A phenylalanine juts from a helix of the target, a Dabb family protein, with a leucine one turn away and acidic side chains on either flank. The binder facing it is a helical minibinder of 64 residues.

Target sequence: MIKHVVLLDLPKNYDEEELFNIMLGIEDLIQTIPGFTKFEHGPNRDFEGMSKAHAYGFICHFADEDTSRQYIVDPGHKAMGQRLVEMCNGGVKGITVIDLDLVAQKSV

Starting binder sequence: MAAPGATPAERRANAALLFVRRAERFREQGGSEEERRYLLRMFEKFVKRDLPPDQQDYVYYLLQ

Predicted structure:
């Protein structure tokens, strides 16, 4: 199981409507990419003060590596990614992508 | 999702449609009170004005 985690360096006056529309667009890919099982997003609360540059983030839940590879080449993902590049501080430099290959999990 | 070359009006219409379907999923699957408040706030700020009144009422029903 892959968690595709994306952290965004947004300017203080970022276009909230544009970000919301991008989030809707990425979530919609669940309907067309088998194995894209969950999408979560929200502001970074930065409780420990260690991530001030990353105001917002999202998580795509992929069943396997093949799903992740399909997402990477998907035209909808590429379109939403380009819009994120245009709104982030430093363009692509403002986008941090982390692909976690889960080896352990615990539910409460 | 809007096709490449879509006009601003077409992009807004597509976003409104995607939002209605997102609200339908919220009603079907359930979610937290925090999520409901978030969706309602985004609806009122960015989506409501792009929907006819009957669809506006439908979204309010979905997010009860």
């Amino acid at each position: 199981m892959i968690k595709h985690v994306v952290l965004l360096d947004l300017p203080k006056n970022y276009d909230e409507e544009e970000l919301f529309n991008i989030m809707l667009g990425i979530e919609d890919l669940i309907q067309t990419i088998p194995g894209f099982t969950k999408f979560e997003h929200g502001p970074n609360r930065d409780f420990e003060g260690m991530s001030k540059a990353h105001a917002y983030g999202f998580i795509c839940h992929f069943a396997d590596e093949d799903t992740s590879r399909q997402y990477i080449v998907d035209p909808g993902h590429k379109a939403m990614g380009q819009r994120l590049v245009e709104m982030c501080n430093g363009g692509v430099k403002g986008i941090t992508v982390i692909d976690l290959d889960l080896v352990a999990q615990k539910s409460v | 999702m809007a096709a490449p070359g879509a006009t601003p009006a077409e992009r807004r219409a597509n976003a409104a449609l995607l939002f209605v379907r997102r609200a339908e999923r919220f009603r079907e699957q359930g979610g937290s009170e925090e999520e409901r408040r978030y969706l309602l706030r985004m609806f009122e700020k960015f989506v409501k004005r792009d929907l006819p009144p009957d669809q506006q009422d439908y979204v309010y029903y979905l997010l009860q």

All structures and binding effects described here are computed predictions, not measurements.

At the start, the binder's Phe19, Tyr38 and Met42 gather around that phenylalanine, the target's Phe20. The binder's Leu18 lies against target Leu24, and its basic side chains pair with target Glu16, Glu17 and Glu27. Each trial makes one or more swaps in the running best, initially the starting design, and is judged against it.

## Trial 1: Tyr38

Y38V, in the binder's second helix, is a predicted loss. Tyrosine rests against the target's Phe20 and His41, whereas valine holds no steady contact. The short, branched side chain probably cannot span the gap that the ring fills. A new contact between binder Arg25 and target Gln31 does not make up for it, and Tyr38 stays.

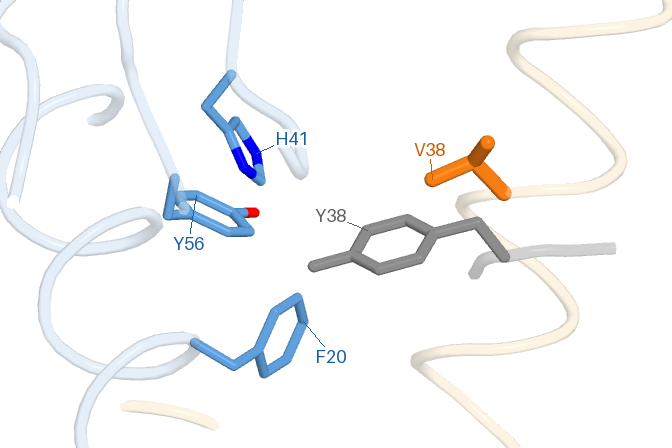
Y38V, with the old side chain in gray, the new one in orange, and the target's Phe20, His41 and Tyr56 in blue. Here and below, any dashes link polar atoms that lie close in one sampled model; only those that persist from model to model count as bonds in the text.

## Trial 2: Phe19, Tyr38 and Met42

F19W+Y38D+M42V scores far below the running best. All three original residues touch the target's Phe20, and the variant cannot be placed reliably on the target. Reshaping this nonpolar cluster while adding a charge plausibly spoils the fit, though no single swap can be blamed.

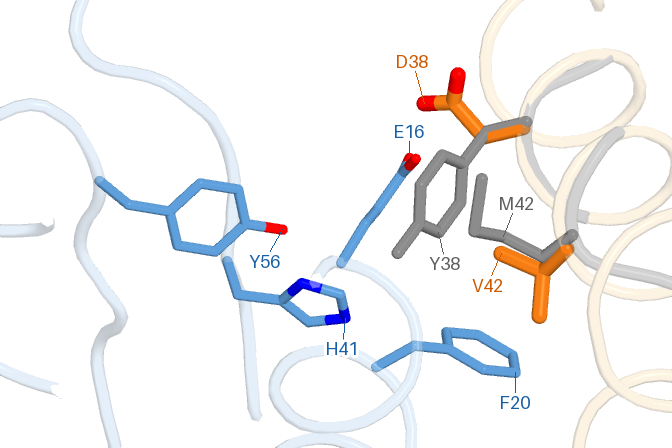
Y38D and M42V, overlaid on the earlier design's pose, with target Glu16, Phe20, His41 and Tyr56.

## Trial 3: Phe19 and Arg25

F19E+R25Y, in the first helix, is predicted to be severely damaging. Binder Phe19 normally meets target Phe20, and Arg25 forms a salt bridge with target Glu27. The variant's placement is uncertain, but a carboxylate is a poor partner for a nonpolar patch, and tyrosine cannot supply arginine's charge. The starting design remains the running best.

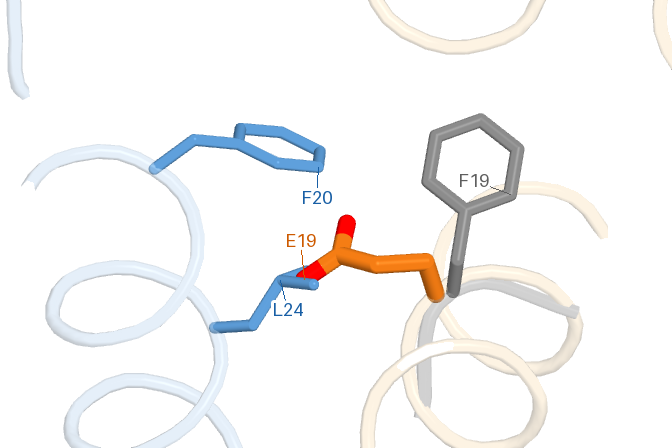
F19E, superimposed on the earlier design's pose, beside target Phe20 and Leu24.

## Trial 4: Leu18

L18N is predicted to destabilize the complex and is set aside. This first-helix leucine sits against the target's Leu24 and Asp28, and the polar asparagine keeps neither contact. The lost packing seems to outweigh a new salt bridge from binder Arg25 to target Asp28.

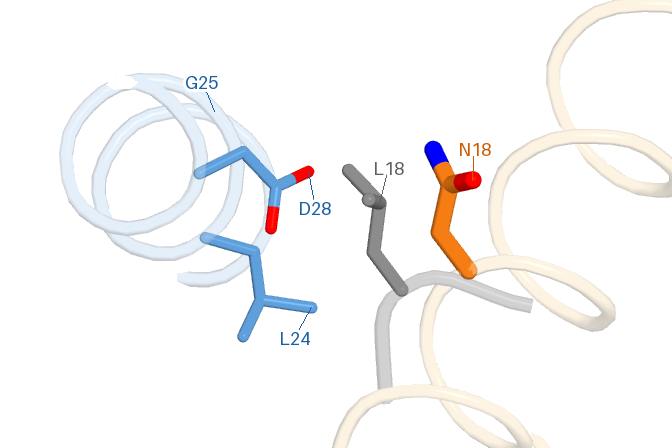
L18N beside the target's Leu24, Gly25 and Asp28.

## Trial 5: Ala2, Ala3 and Tyr60

A2P+A3G+Y60R brings a predicted gain and becomes the running best. Positions 2 and 3 lie in the binder's N-terminal loop and position 60 in its third helix. None touches the target steadily before or after, so their contacts do not explain the gain. Proline restricts a backbone and glycine frees it, which may change how the loop lies.

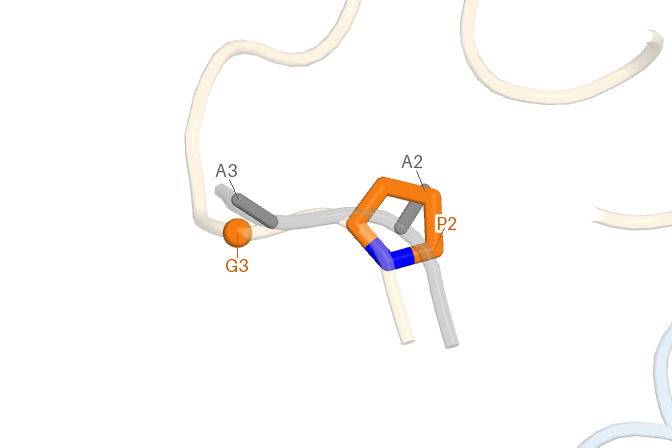
A2P and A3G, with no target residue near enough to draw.

## Trial 6: Met1

M1L is predicted to stabilize the complex and is carried forward. At the tip of the binder's loop, methionine touches the target's Gly25, Gly76 and Met80. Leucine keeps these and adds Leu29. Behind it, the backbone of binder Pro2 gains a hydrogen bond to target Arg83, and binder Pro4 settles against Gln82 and Arg83. Branched and less flexible than methionine, leucine may seat the whole loop more firmly.

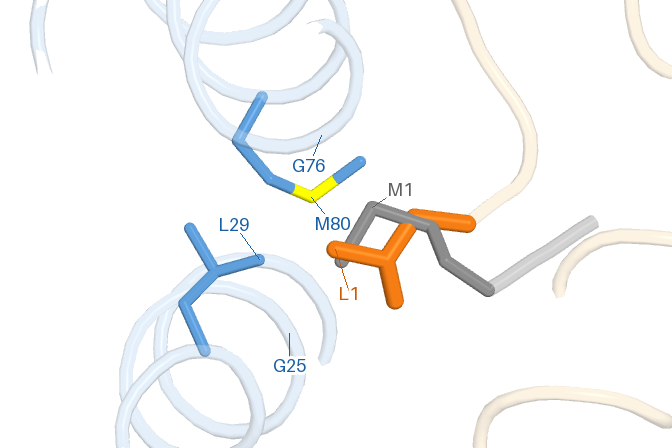
M1L among the target's Gly25, Leu29, Gly76 and Met80.

## Trial 7: Arg11 and Lys45

R11W+K45R scores below the running best. In the first helix, Arg11 pairs with target Glu18 while lying against the like-charged Arg83. Tryptophan gives up the salt bridge and leans on Met80 and Arg83, as binder Leu1 loses its hold on Gly25, Leu29 and Met80. The bulky ring may be competing with the loop for space. In the second helix, Arg45 preserves lysine's bridge to target Glu16.

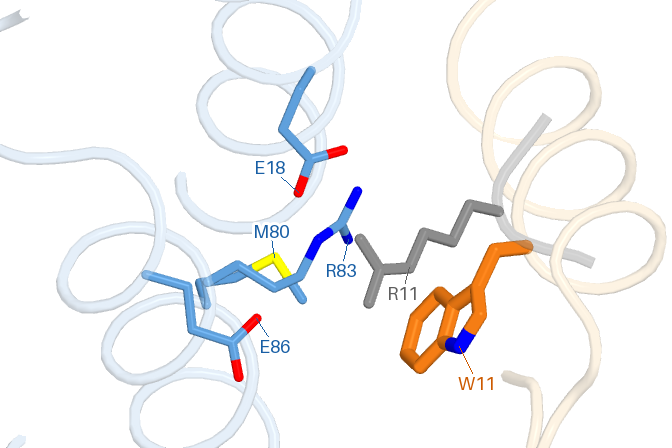
R11W with the target's Glu18, Met80, Arg83 and Glu86.

## Trial 8: Leu1, Asn14 and Leu17

L1M+N14W+L17V is predicted to be tolerated, scoring about level, and the running best is unchanged. Methionine holds none of Leu1's contacts, and binder Pro2 and Pro4 let go of target Arg83, with Pro4 also leaving Gln82. First-helix positions 14 and 17 have no steady partner in either design. The contacts do not explain why these losses cost so little.

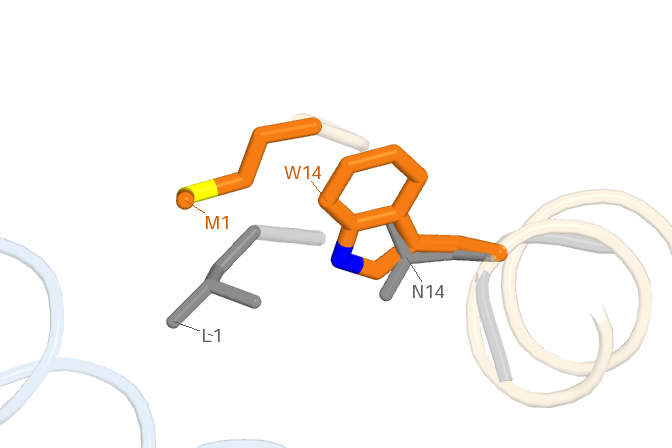
L1M and N14W, with the old binder laid onto the new pose and no target residue within drawing range.

## Trial 9: Pro8 and Arg11

P8K+R11K is predicted to be advantageous, and both swaps are kept. Lys11 stays against target Arg83 but lacks arginine's salt bridge to Glu18, while position 8, early in the first helix, makes no lasting contact either way. The contacts thus offer no clear reason for the gain. Extra positive charge from Lys8 might suit this acidic site, but neither swap is tested alone.

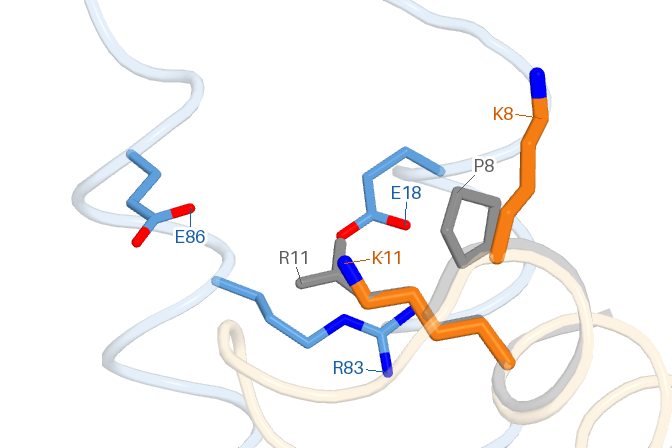
R11K and P8K, shown with target Glu18, Arg83 and Glu86.

## Trial 10: Leu1, Lys11 and Arg49

L1M+K11R+R49P gives a predicted loss. Met1 keeps leucine's partners, Arg11 bridges to target Glu18 and Glu86, and binder Lys8 and Arg12 pair with target Asp15 and Glu17. However, proline in the loop after the second helix removes Arg49's bridge to Glu17, and binder Arg25 parts from target Glu27. New salt bridges do not ensure a gain, perhaps because exposed charges are already well served by water.

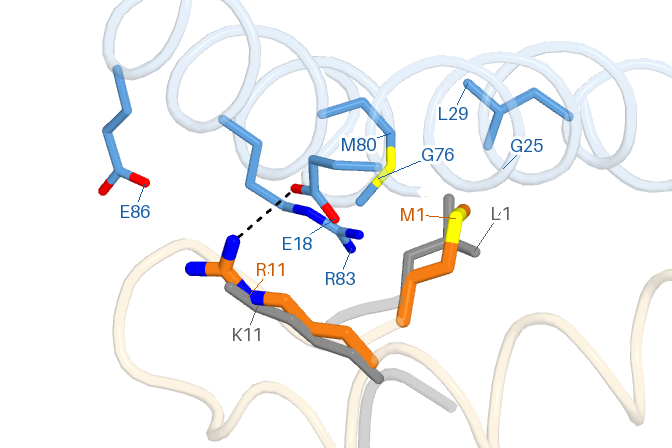
L1M and K11R with target residues including Glu18, Leu29, Met80 and Glu86.

## Trial 11: Ala6

A6S is predicted to be neutral and is not adopted. Neither alanine nor serine at this loop position engages the target steadily, so the added hydroxyl presumably just meets solvent.

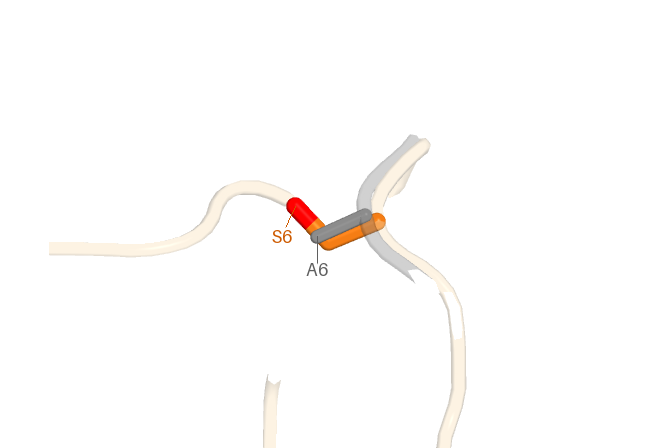
A6S, with no target residue close enough to appear.

## Trial 12: Leu1 and Asn14

L1M+N14W is predicted to be damaging. Unlike asparagine, Trp14 reaches the target's Gly25 and Met80, which binder Leu1 covers in the running best. Met1 touches only Gly76 and Ala79, and binder Pro2 and Pro4 lose their links to the target's Gln82–Arg83 stretch. The tryptophan may gain its footing at the loop's expense, although the methionine could share the blame.

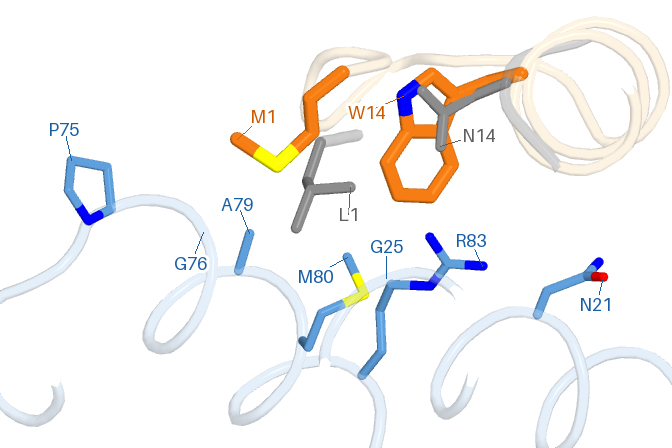
L1M and N14W near target residues including Gly25, Gly76, Ala79 and Met80.

## Trial 13: Leu1, Lys11 and Pro52

With L1M+K11R+P52T, the predicted loss is large. Met1 retains leucine's contacts, and binder Arg11 and Arg21 gain bridges to target Glu18 and Asp28. Meanwhile, binder Pro4 leaves target Arg83 and binder Arg25 leaves target Glu27. These exchanges hardly explain so steep a drop. Position 52, in the loop before the third helix, has no steady target contact as proline or threonine.

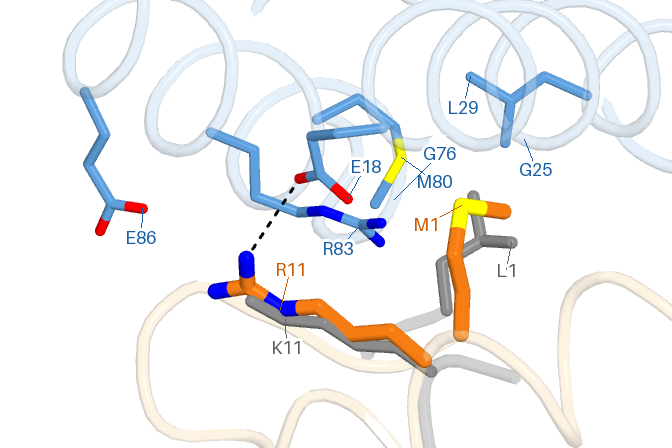
L1M and K11R beside target residues including Glu18, Gly25, Met80 and Arg83.

## Trial 14: Leu1 and Lys11

L1M+K11R scores below the running best. Met1 keeps target Gly25 and Met80 but loses Leu29 and Gly76, and binder Pro4 slips off Arg83, while Arg11 regains its bridge to Glu18. Trial 13 differs only by P52T and fares worse, which suggests that Pro52 helps indirectly, perhaps by holding its loop in shape.

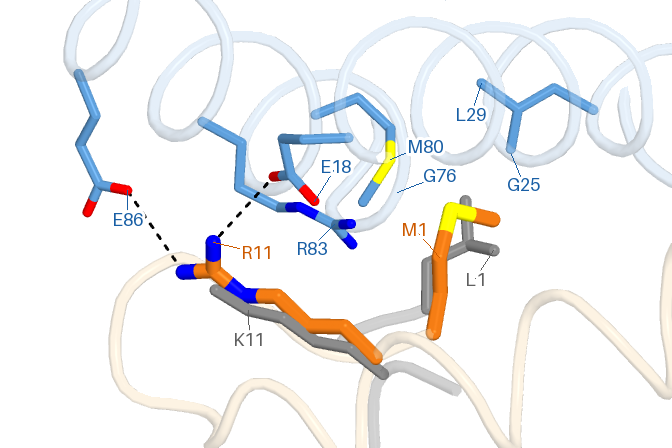
L1M and K11R amid target residues including Glu18, Leu29, Gly76 and Arg83.

## Trial 15: Lys11 and Lys45

K11R+K45R scores about level with the running best, which stays in place. Arg11 adds bridges to target Glu18 and Glu86, and Arg45 maintains the one to Glu16. Binder Arg25 trades target Glu27 for Gln31, and binder Phe46 picks up target Phe20. Both swaps conserve charge, which may be why they are tolerated. The result also hints that L1M contributes to the loss in trial 14.

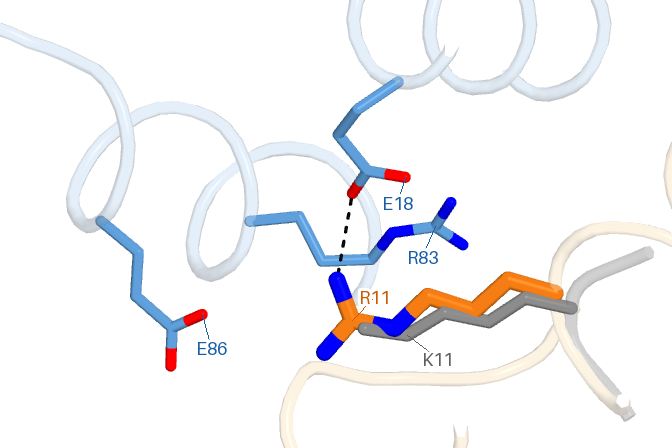
K11R with the target's Glu18, Arg83 and Glu86.

## Trial 16: Leu1, Asn14 and Asp57

L1M+N14W+D57A is predicted to destabilize the complex. Trp14 again occupies target Gly25 and Met80, Met1 retains only Gly76, and binder Pro2 and Pro4 lose the same contacts as in trial 12. New contacts from binder Arg21 to target Asp28 and binder Val47 to target Phe20 do not compensate. Third-helix position 57 has no steady partner before or after, and removing its charge brings no rescue.

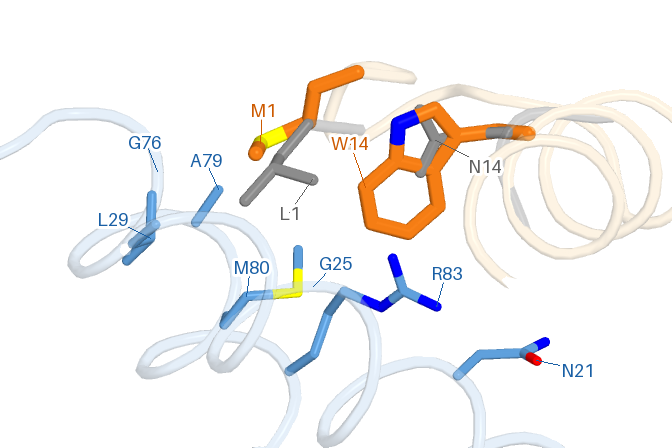
L1M and N14W with target residues including Gly25, Gly76, Met80 and Arg83.

## Trial 17: Ala15, Met42 and Val59

A15R+M42F+V59I comes out as a predicted loss. In the first helix, Ala15 touches only target Asn21, whereas arginine hydrogen-bonds to it, pairs with Glu17 and reaches Phe20. Phe42 adds target Glu16 to methionine's contact with Phe20, and third-helix position 59 remains unengaged. Elsewhere, binder Arg21 and Val47 gain contacts, while binder Phe46 loses Glu16. The richer contacts do not account for the loss, though larger side chains may crowd the area around Phe20.

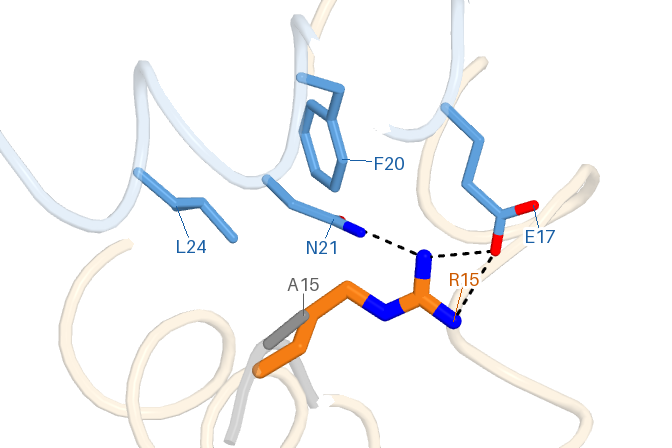
A15R beside the target's Glu17, Phe20, Asn21 and Leu24.

## Trial 18: Leu1 and Pro2

L1M+P2I scores far below the running best. Met1 preserves leucine's contacts, but Ile2 lacks proline's backbone hydrogen bond to target Arg83, and binder Pro4 comes away from Gln82 and Arg83. Proline's ring may hold the backbone ready for that bond, although the swap at position 2 is not tested alone.

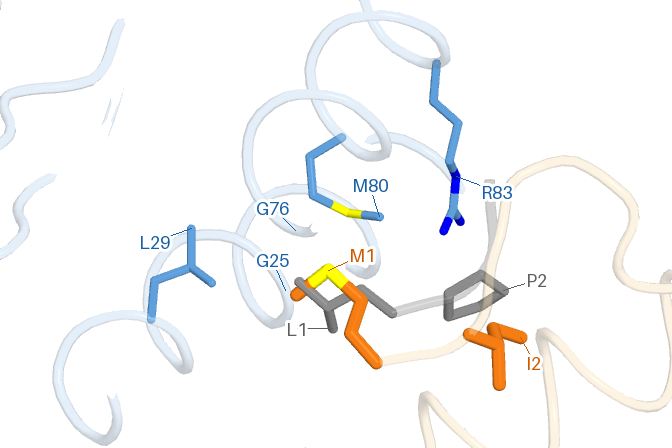
L1M and P2I with the target's Gly25, Leu29, Gly76, Met80 and Arg83.

## The overall best

The design from trial 9 is the overall best and scores far above the start. It carries M1L+A2P+A3G+P8K+R11K+Y60R, and its interface is predicted with confidence.

Final binder sequence: LPGPGATKAEKRANAALLFVRRAERFREQGGSEEERRYLLRMFEKFVKRDLPPDQQDYVRYLLQ

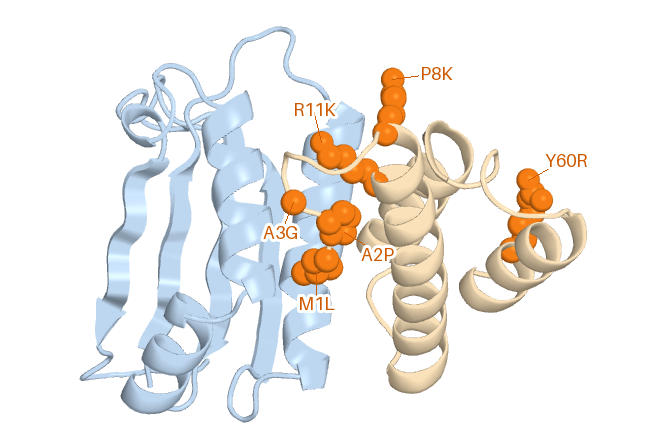
The whole final complex, with the target in pale blue, the binder in pale orange, and the side chains that differ from the start as orange spheres.

## What this target wants

The predictions favor a nonpolar center over the target's Phe20 and Leu24, supplied by the binder's Leu18, Phe19, Tyr38 and Met42. Single swaps support a hydrophobic side chain at 18 and a long-reaching aromatic at 38, while the evidence for 19 and 42 comes from combined swaps. Around this center, the best design sets Arg22 and Arg25 against target Glu27, Arg41 and Lys45 against Glu16, and Arg49 against Glu17. Lysine and arginine both appear workable at binder positions 11 and 45.

The predictions also favor a second foothold through the binder's N-terminal loop, with leucine at position 1 against target Gly25, Leu29, Gly76 and Met80, and Pro2 and Pro4 beside target Arg83. They disfavor small or polar replacements in the center, and combinations that remove Pro2 or Pro52. Variants with tryptophan at 11 or 14, or extra bulk at 15 and 42, bring no predicted gain, even when they make new contacts.